Designing a minibinder against a Clostridium FeS cluster biogenesis domain-containing protein

Target sequence: MNIVFDEKVKKALLELLKDTSADYIRIKPFRGCGKPAYQISISFKGKKDDEEKINEINFVFSKEDRDIIDNIEIKYDKDIYNDGFYIRKIL

Starting minibinder: SEEARVDAVLAVFARYVSPETVERIRAEIERERDEQLAKARRFADDPGLNLDMVEMQTLWRVALRAAVATGDPDAHDAVLDVLDELEREQQ

Predicted starting complex, target first:
Amino acid sequence: MNIVFDEKVKKALLELLKDTSADYIRIKPFRGCGKPAYQISISFKGKKDDEEKINEINFVFSKEDRDIIDNIEIKYDKDIYNDGFYIRKIL
Amino acid sequence: SEEARVDAVLAVFARYVSPETVERIRAEIERERDEQLAKARRFADDPGLNLDMVEMQTLWRVALRAAVATGDPDAHDAVLDVLDELEREQQ
């Protein structure tokens, strides 16, 4: 599992987890027309999930989504929609 | 419709939390949706922008945050299930 993010993104992810009981960052791909849109949110681990710990961040995602989540880069800009997170696939 | 999706999520929460908490979650969903749509409109020239997707991603993010706040894994699983159902219907 290859998920890439820099220290600015790591700080933003940790801020999401601050003051919550959740220990996981969920990655949810939404399959629309064309390339998927990815959602970042806090979460518990559900029964249909896999987890991966990368660079001190605990990620959770549906088992069926494992392949579509592999090889992504998470980026952060506080001024954009979706709470500032945007994701691109790594070629 | 977006209101039908919000109603479906809140009907699940109503099985686990008080009516007062359900109304707080509704207010938060509506507030976050309006905020994220306002931010998204500043990027109207982005060919990847889909406002229905921004609404769906906001609903996912806020609903999961609320489900975590219940501390109840059954509520969390039920919210994940209804969110998955709503995504399939968007297709």

All structures here were modeled, so every effect on binding is a prediction rather than a measurement.

Trial 1. Q36→N/V62→A/E87→D scored above the starting design and became the incumbent. In helix 2, Q36 had hydrogen-bonded to the target's N82 backbone and D83. The shorter N36 kept the backbone bond and exchanged D83 for a further bond to N82 and packing on Y81. In helix 4, D87 retained the salt bridge to the target's K28 but no longer reached F30, while position 62 made no steady contact either way. The binder's R61 gained a hydrogen bond to N82 and its R65 a salt bridge to D83, although its D84 lost K28. A better polar network around the target's Y81–D83 loop may explain the gain, but no single mutation can be credited.

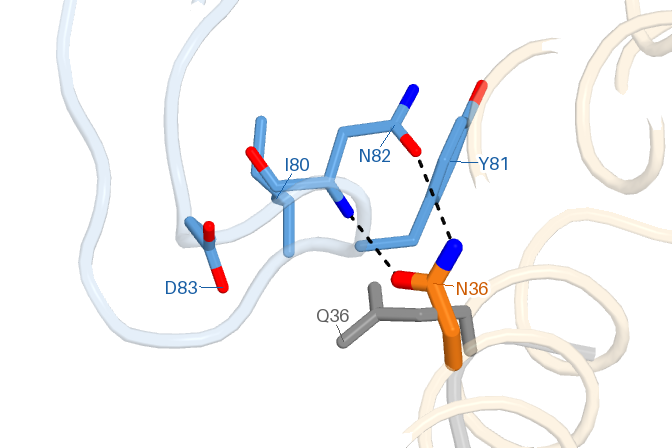
Q36→N beside target residues I80, Y81, N82 and D83, with the old side chain gray, the new one orange and the target's residues blue. Each close-up shows one of several predicted models, with close polar atoms joined by dashes; some don't hold up in repeat predictions, and the text doesn't count them.

Trial 2. Q57→N/R65→P/D84→A was predicted to bind much more weakly than the incumbent. In helix 3, shortening Q57 removed its packing on the target's F30 and its hydrogen bonds to Q39 and N82. P65 still touched the target's I42 but gave up the D83 salt bridge, and proline is also liable to distort a helix. Position 84 had no steady partner before or after.

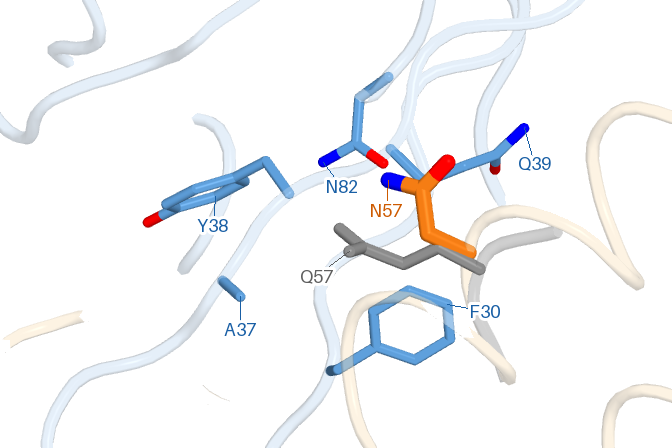
Q57→N with target residues F30, A37, Y38, Q39 and N82.

Trial 3. D84→N on its own scored below the incumbent. Neither side chain at this helix 4 position contacted the target steadily, so the contacts do not explain the result. Since D84 had paired with the target's K28 in the starting model, its negative charge may help at longer range.

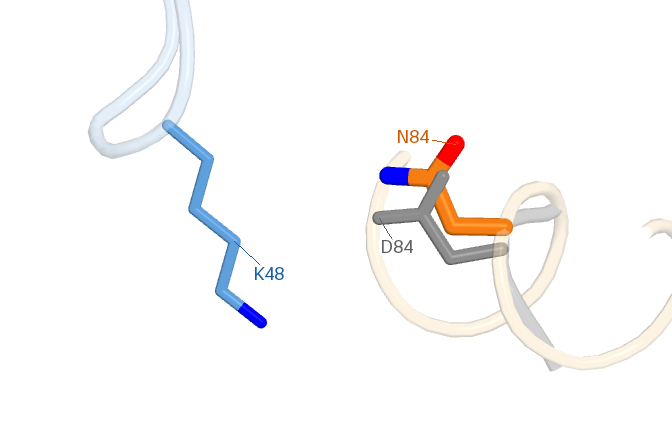
D84→N with target residue K48.

Trial 4. L64→M left predicted binding about the same. In helix 3, L64 had only grazed the target's R26 and S41–S43, whereas the flexible methionine settled against S41 and S43. The binder's D84 regained its K28 salt bridge and its D77 lost contact with K47. These exchanges brought no net benefit, and leucine stayed.

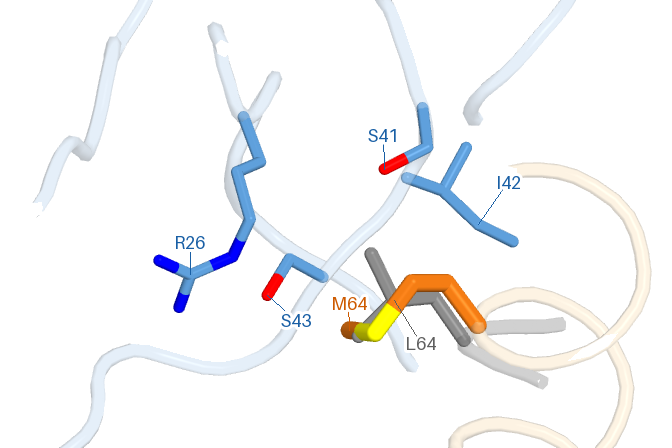
L64→M with target residues R26, S41, I42 and S43.

Trial 5. L64→H was predicted to bind worse than the incumbent. Histidine engaged the target more than leucine had, packing on R26 and S43 and hydrogen-bonding to S41 and S43. However, the binder's Q57 lost its bond to N82, and its V68 lost contact with A22. The ring may have shifted helix 3, or its new bonds may not have repaid the cost of burying a polar group.

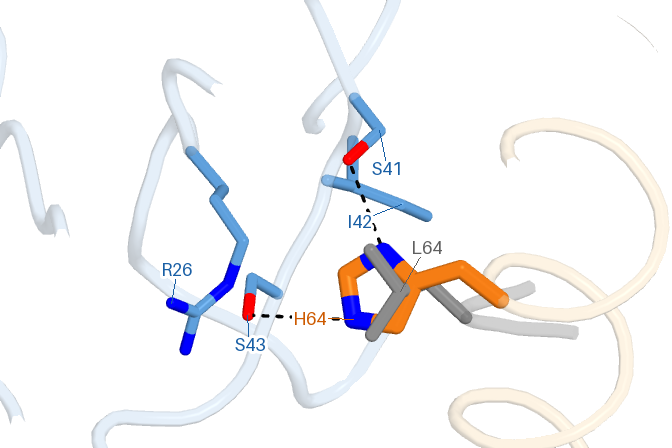
L64→H with target residues R26, S41, I42 and S43.

Trial 6. V68→N was predicted to diminish binding. The helix 3 valine had nestled among the target's A22, I42, S43 and F44. Asparagine added a hydrogen bond to the I42 backbone but let go of S43 and F44, suggesting that this largely nonpolar patch values hydrophobic packing more.

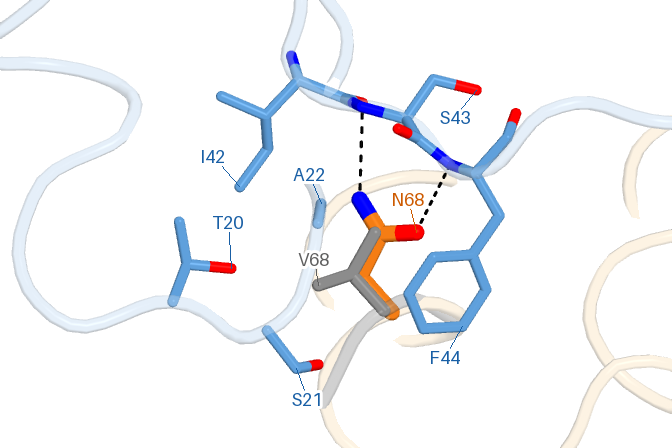
V68→N with target residues T20, S21, A22, I42, S43 and F44.

Trial 7. W60→F was predicted to bind more tightly and became the new incumbent. In helix 3, tryptophan had lain against the target's K28, F30 and Q39, and phenylalanine kept only K28 and F30. No new contact accounts for the gain. The smaller ring may simply fit more comfortably against the lysine's aliphatic stem and the neighboring aromatic ring.

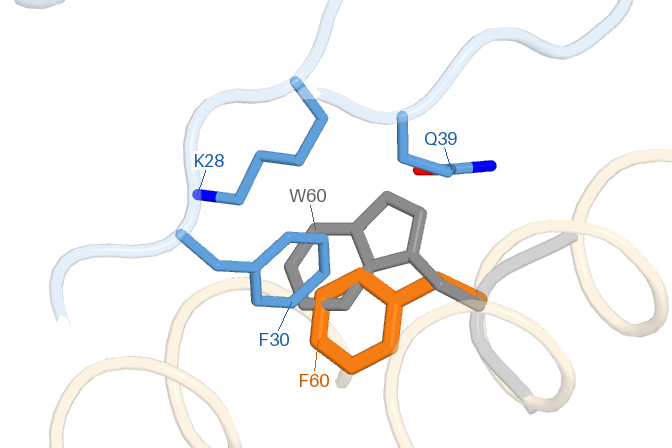
W60→F with target residues K28, F30 and Q39.

Trial 8. N36→E/F60→Y/H76→N scored far below the incumbent, which now carried F60. E36 kept the bond to the target's N82 backbone but placed a negative charge near D83. Y60 touched the same residues as phenylalanine. In helix 4, H76 had hydrogen-bonded to the target's S43 and the F44 backbone, whereas N76 merely packed on F44. Charge repulsion and the lost bonds are plausible causes, though the hydroxyl of Y60 was never tested alone.

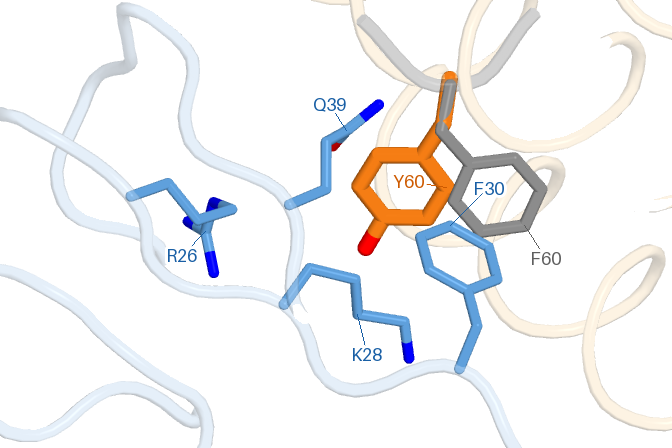
F60→Y with target residues R26, K28, F30 and Q39.

Trial 9. With K39→F/Q57→L/L64→S, predicted binding was much weaker. In helix 2, F39 added the target's I80 to the existing Y81 contact, while S64, like leucine, only brushed the target. L57 packed on the target's F30, A37 and Q39 but could not reproduce glutamine's hydrogen bonds to the Y38 backbone and N82. The binder's N36 also lost a bond to N82, so the extra nonpolar contact probably came at the expense of the polar network.

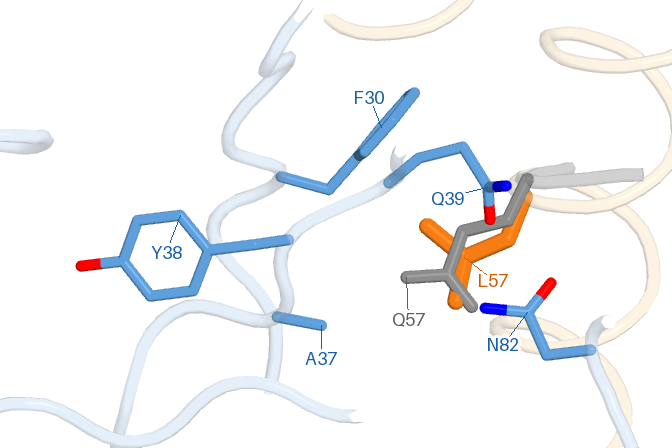
Q57→L with target residues F30, A37, Y38, Q39 and N82.

Trial 10. K39→R was predicted to bind far worse than the incumbent. Arginine still packed on the target's Y81 and added hydrogen bonds to the K78 and D79 backbones. Meanwhile, the binder's E32 came close to the like-charged D83, and its R61 stopped packing on N82. A shift against the loop is possible, but these changes hardly explain so large a drop.

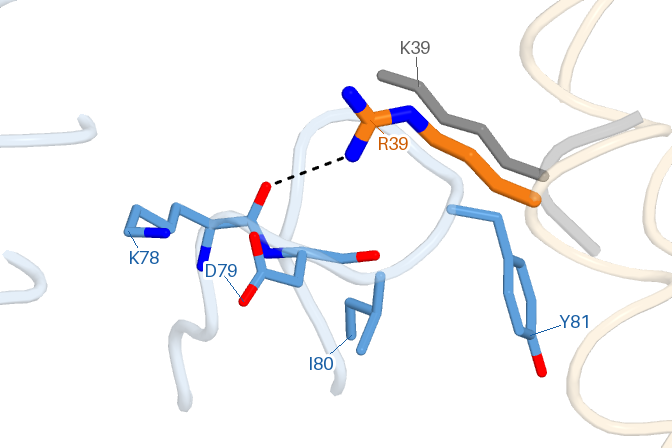
K39→R with target residues K78, D79, I80 and Y81.

Trial 11. N36→Q/L49→P/M53→K scored well below the incumbent, by a large margin. Q36 returned to its original bonds with the target's N82 backbone and D83, and P49, in the loop before helix 3, still touched Y81. In helix 3, M53 had packed on the target's F30 and A37, but lysine left F30 and only skimmed C33, K35 and A37. Losing that hydrophobic contact likely contributed, although the reversion and the proline may share the blame.

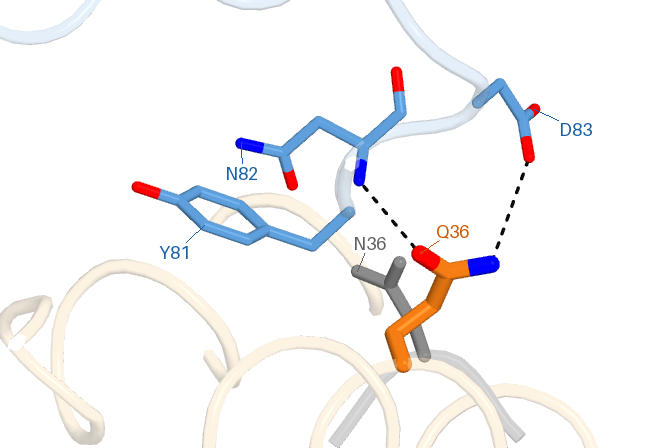
N36→Q with target residues Y81, N82 and D83.

Trial 12. K39→V scored about level with the incumbent and was not kept. Valine preserved the packing on the target's Y81 and added I80. The positive charge therefore seems dispensable here, and lysine may serve mainly as a hydrocarbon surface against the tyrosine.

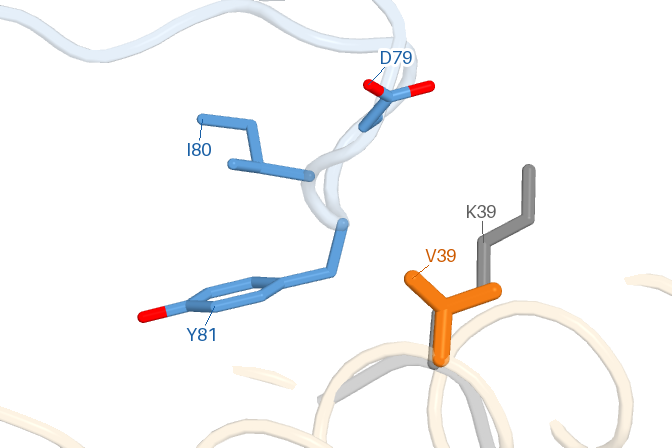
K39→V with target residues D79, I80 and Y81.

Trial 13. R61→L/V68→A/V82→K was predicted to diminish binding sharply. In helix 3, L61 still packed on the target's S41 and N82 but forfeited arginine's hydrogen bond to N82 and salt bridge to D83. A68 was too small to fill valine's place, only just reaching the target's S21, A22 and F44. The binder's position 82, in helix 4, had no steady target contact in either form.

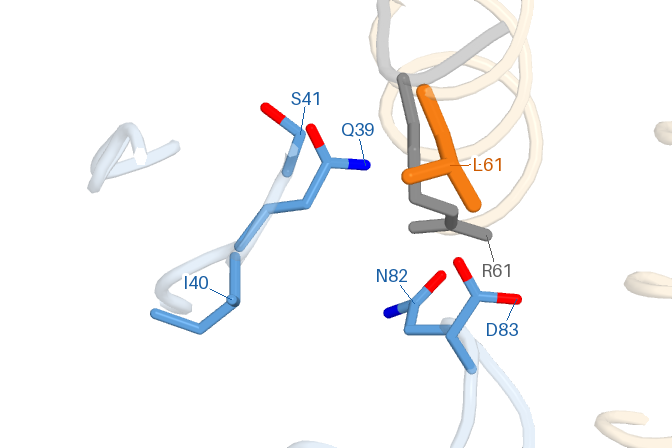
R61→L with target residues Q39, I40, S41, N82 and D83.

Trial 14. M56→R/R61→K/H76→L was predicted to bind much more weakly. In helix 3, R56 traded methionine's packing on the target's F30 for a hydrogen bond to the R31 backbone. K61 kept the D83 salt bridge but lost S41 and N82, and the binder's N36 and Q57 also lost bonds to N82. L76 packed on the target's F44 without histidine's hydrogen bonds. Preserving the charge at 61 was not enough in this combination, perhaps because arginine's broad guanidinium group also organizes its neighbors.

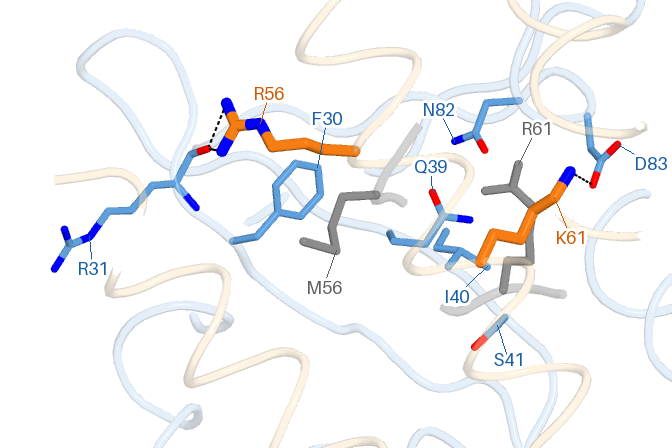
R61→K and M56→R with target residues F30, R31, Q39, I40, S41, N82 and D83.

Trial 15. Q57→V/D77→V/Q91→E scored far below the incumbent. V57 kept the packing on the target's F30 and Q39 but lost the bonds to Y38 and N82, and the binder's R61 lost its N82 bond too. In helix 4, V77 gave up aspartate's contact with the target's K47, while the terminal E91 lost a faint touch on R31. Once again, replacing Q57 coincided with a thinner network around N82.

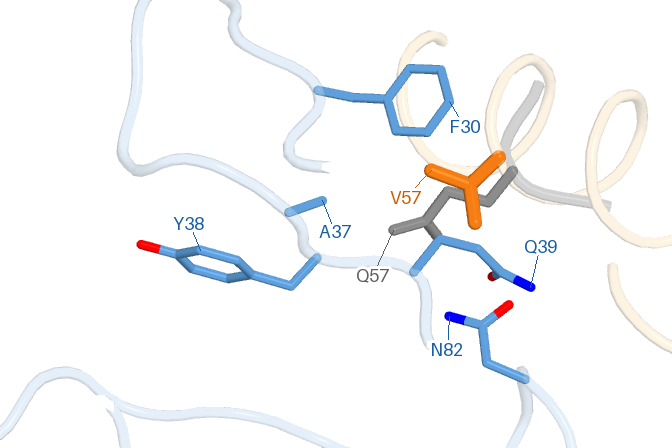
Q57→V with target residues F30, A37, Y38, Q39 and N82.

Trial 16. For R42→M/F43→M/V68→A, predicted binding was weaker. In helix 2, position 42 had no steady target contact either way, and M43 packed on the target's I80 and Y81 as phenylalanine had. A68 again withdrew from the target's I42 and S43. That was the clearest structural loss, though the missing aromatic ring at 43 could also matter.

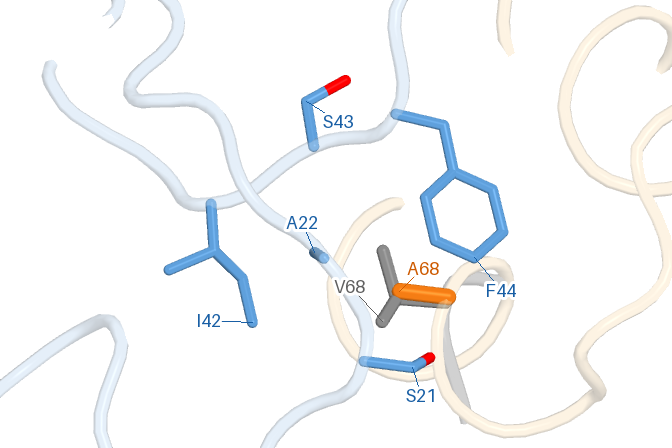
V68→A with target residues S21, A22, I42, S43 and F44.

Trial 17. L49→Q/V54→S/Q57→V was predicted to bind far worse. The model could not place this variant on the target with confidence, so its contacts are unknown. In the incumbent, the loop residue L49 and helix 3 residue V54 both packed on the target's Y81. Making them polar while removing the hydrogen-bonding group of Q57 plausibly undermined the core of the interface.

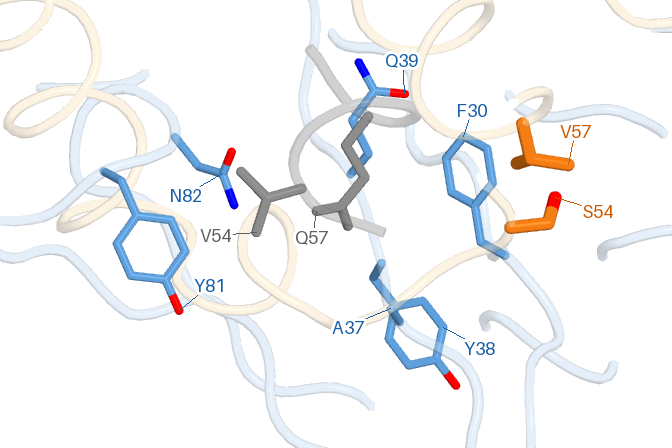
Q57→V and V54→S, with the variant laid onto the incumbent's pose, beside target residues F30, A37, Y38, Q39, Y81 and N82.

The best design was the incumbent from trial 7, carrying Q36→N/W60→F/V62→A/E87→D. It scored far above the starting design, with a confidently predicted interface.

Final sequence: SEEARVDAVLAVFARYVSPETVERIRAEIERERDENLAKARRFADDPGLNLDMVEMQTLFRAALRAAVATGDPDAHDAVLDVLDELDREQQ

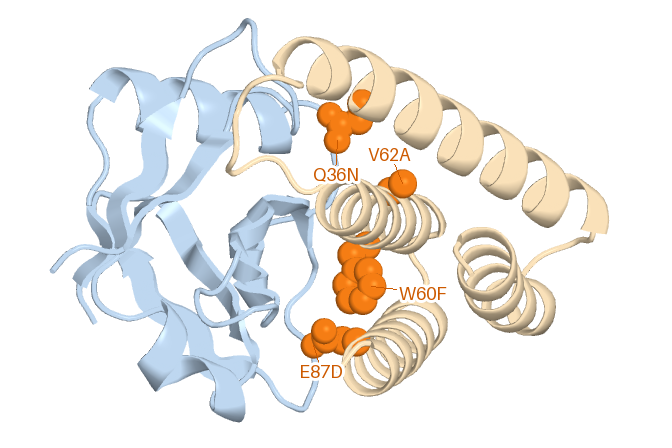
The final complex, with the target pale blue, the binder pale orange and the side chains that differ from the start as orange spheres.

For this target, the predictions favor hydrophobic packing on either side of a polar center. The target's Y81 is enclosed by the binder's K39, A40, F43, L49 and V54, with valine tolerated at 39. The target's F30 is covered by the binder's M53, M56 and F60, with phenylalanine preferred over tryptophan at 60. Between them, the binder's N36, Q57, R61 and R65 supply amides and positive charges for the target's Y38 backbone, N82 and D83, although support for these residues came from combined mutations.

Farther along the target's strands, the models favor valine at binder position 68 against A22 and I42–F44, histidine at 76 for hydrogen bonds to S43 and F44, and leucine or methionine at 64. Aspartates at 84 and 87 suit the face carrying the target's K28. The predictions argue against arginine at 39, histidine at 64, asparagine at 68 or 84 and, less directly, acidic residues near the target's D83 or polar replacements around its Y81 and F30. An added hydrogen bond was no guarantee of better predicted binding, particularly when existing contacts were lost with it.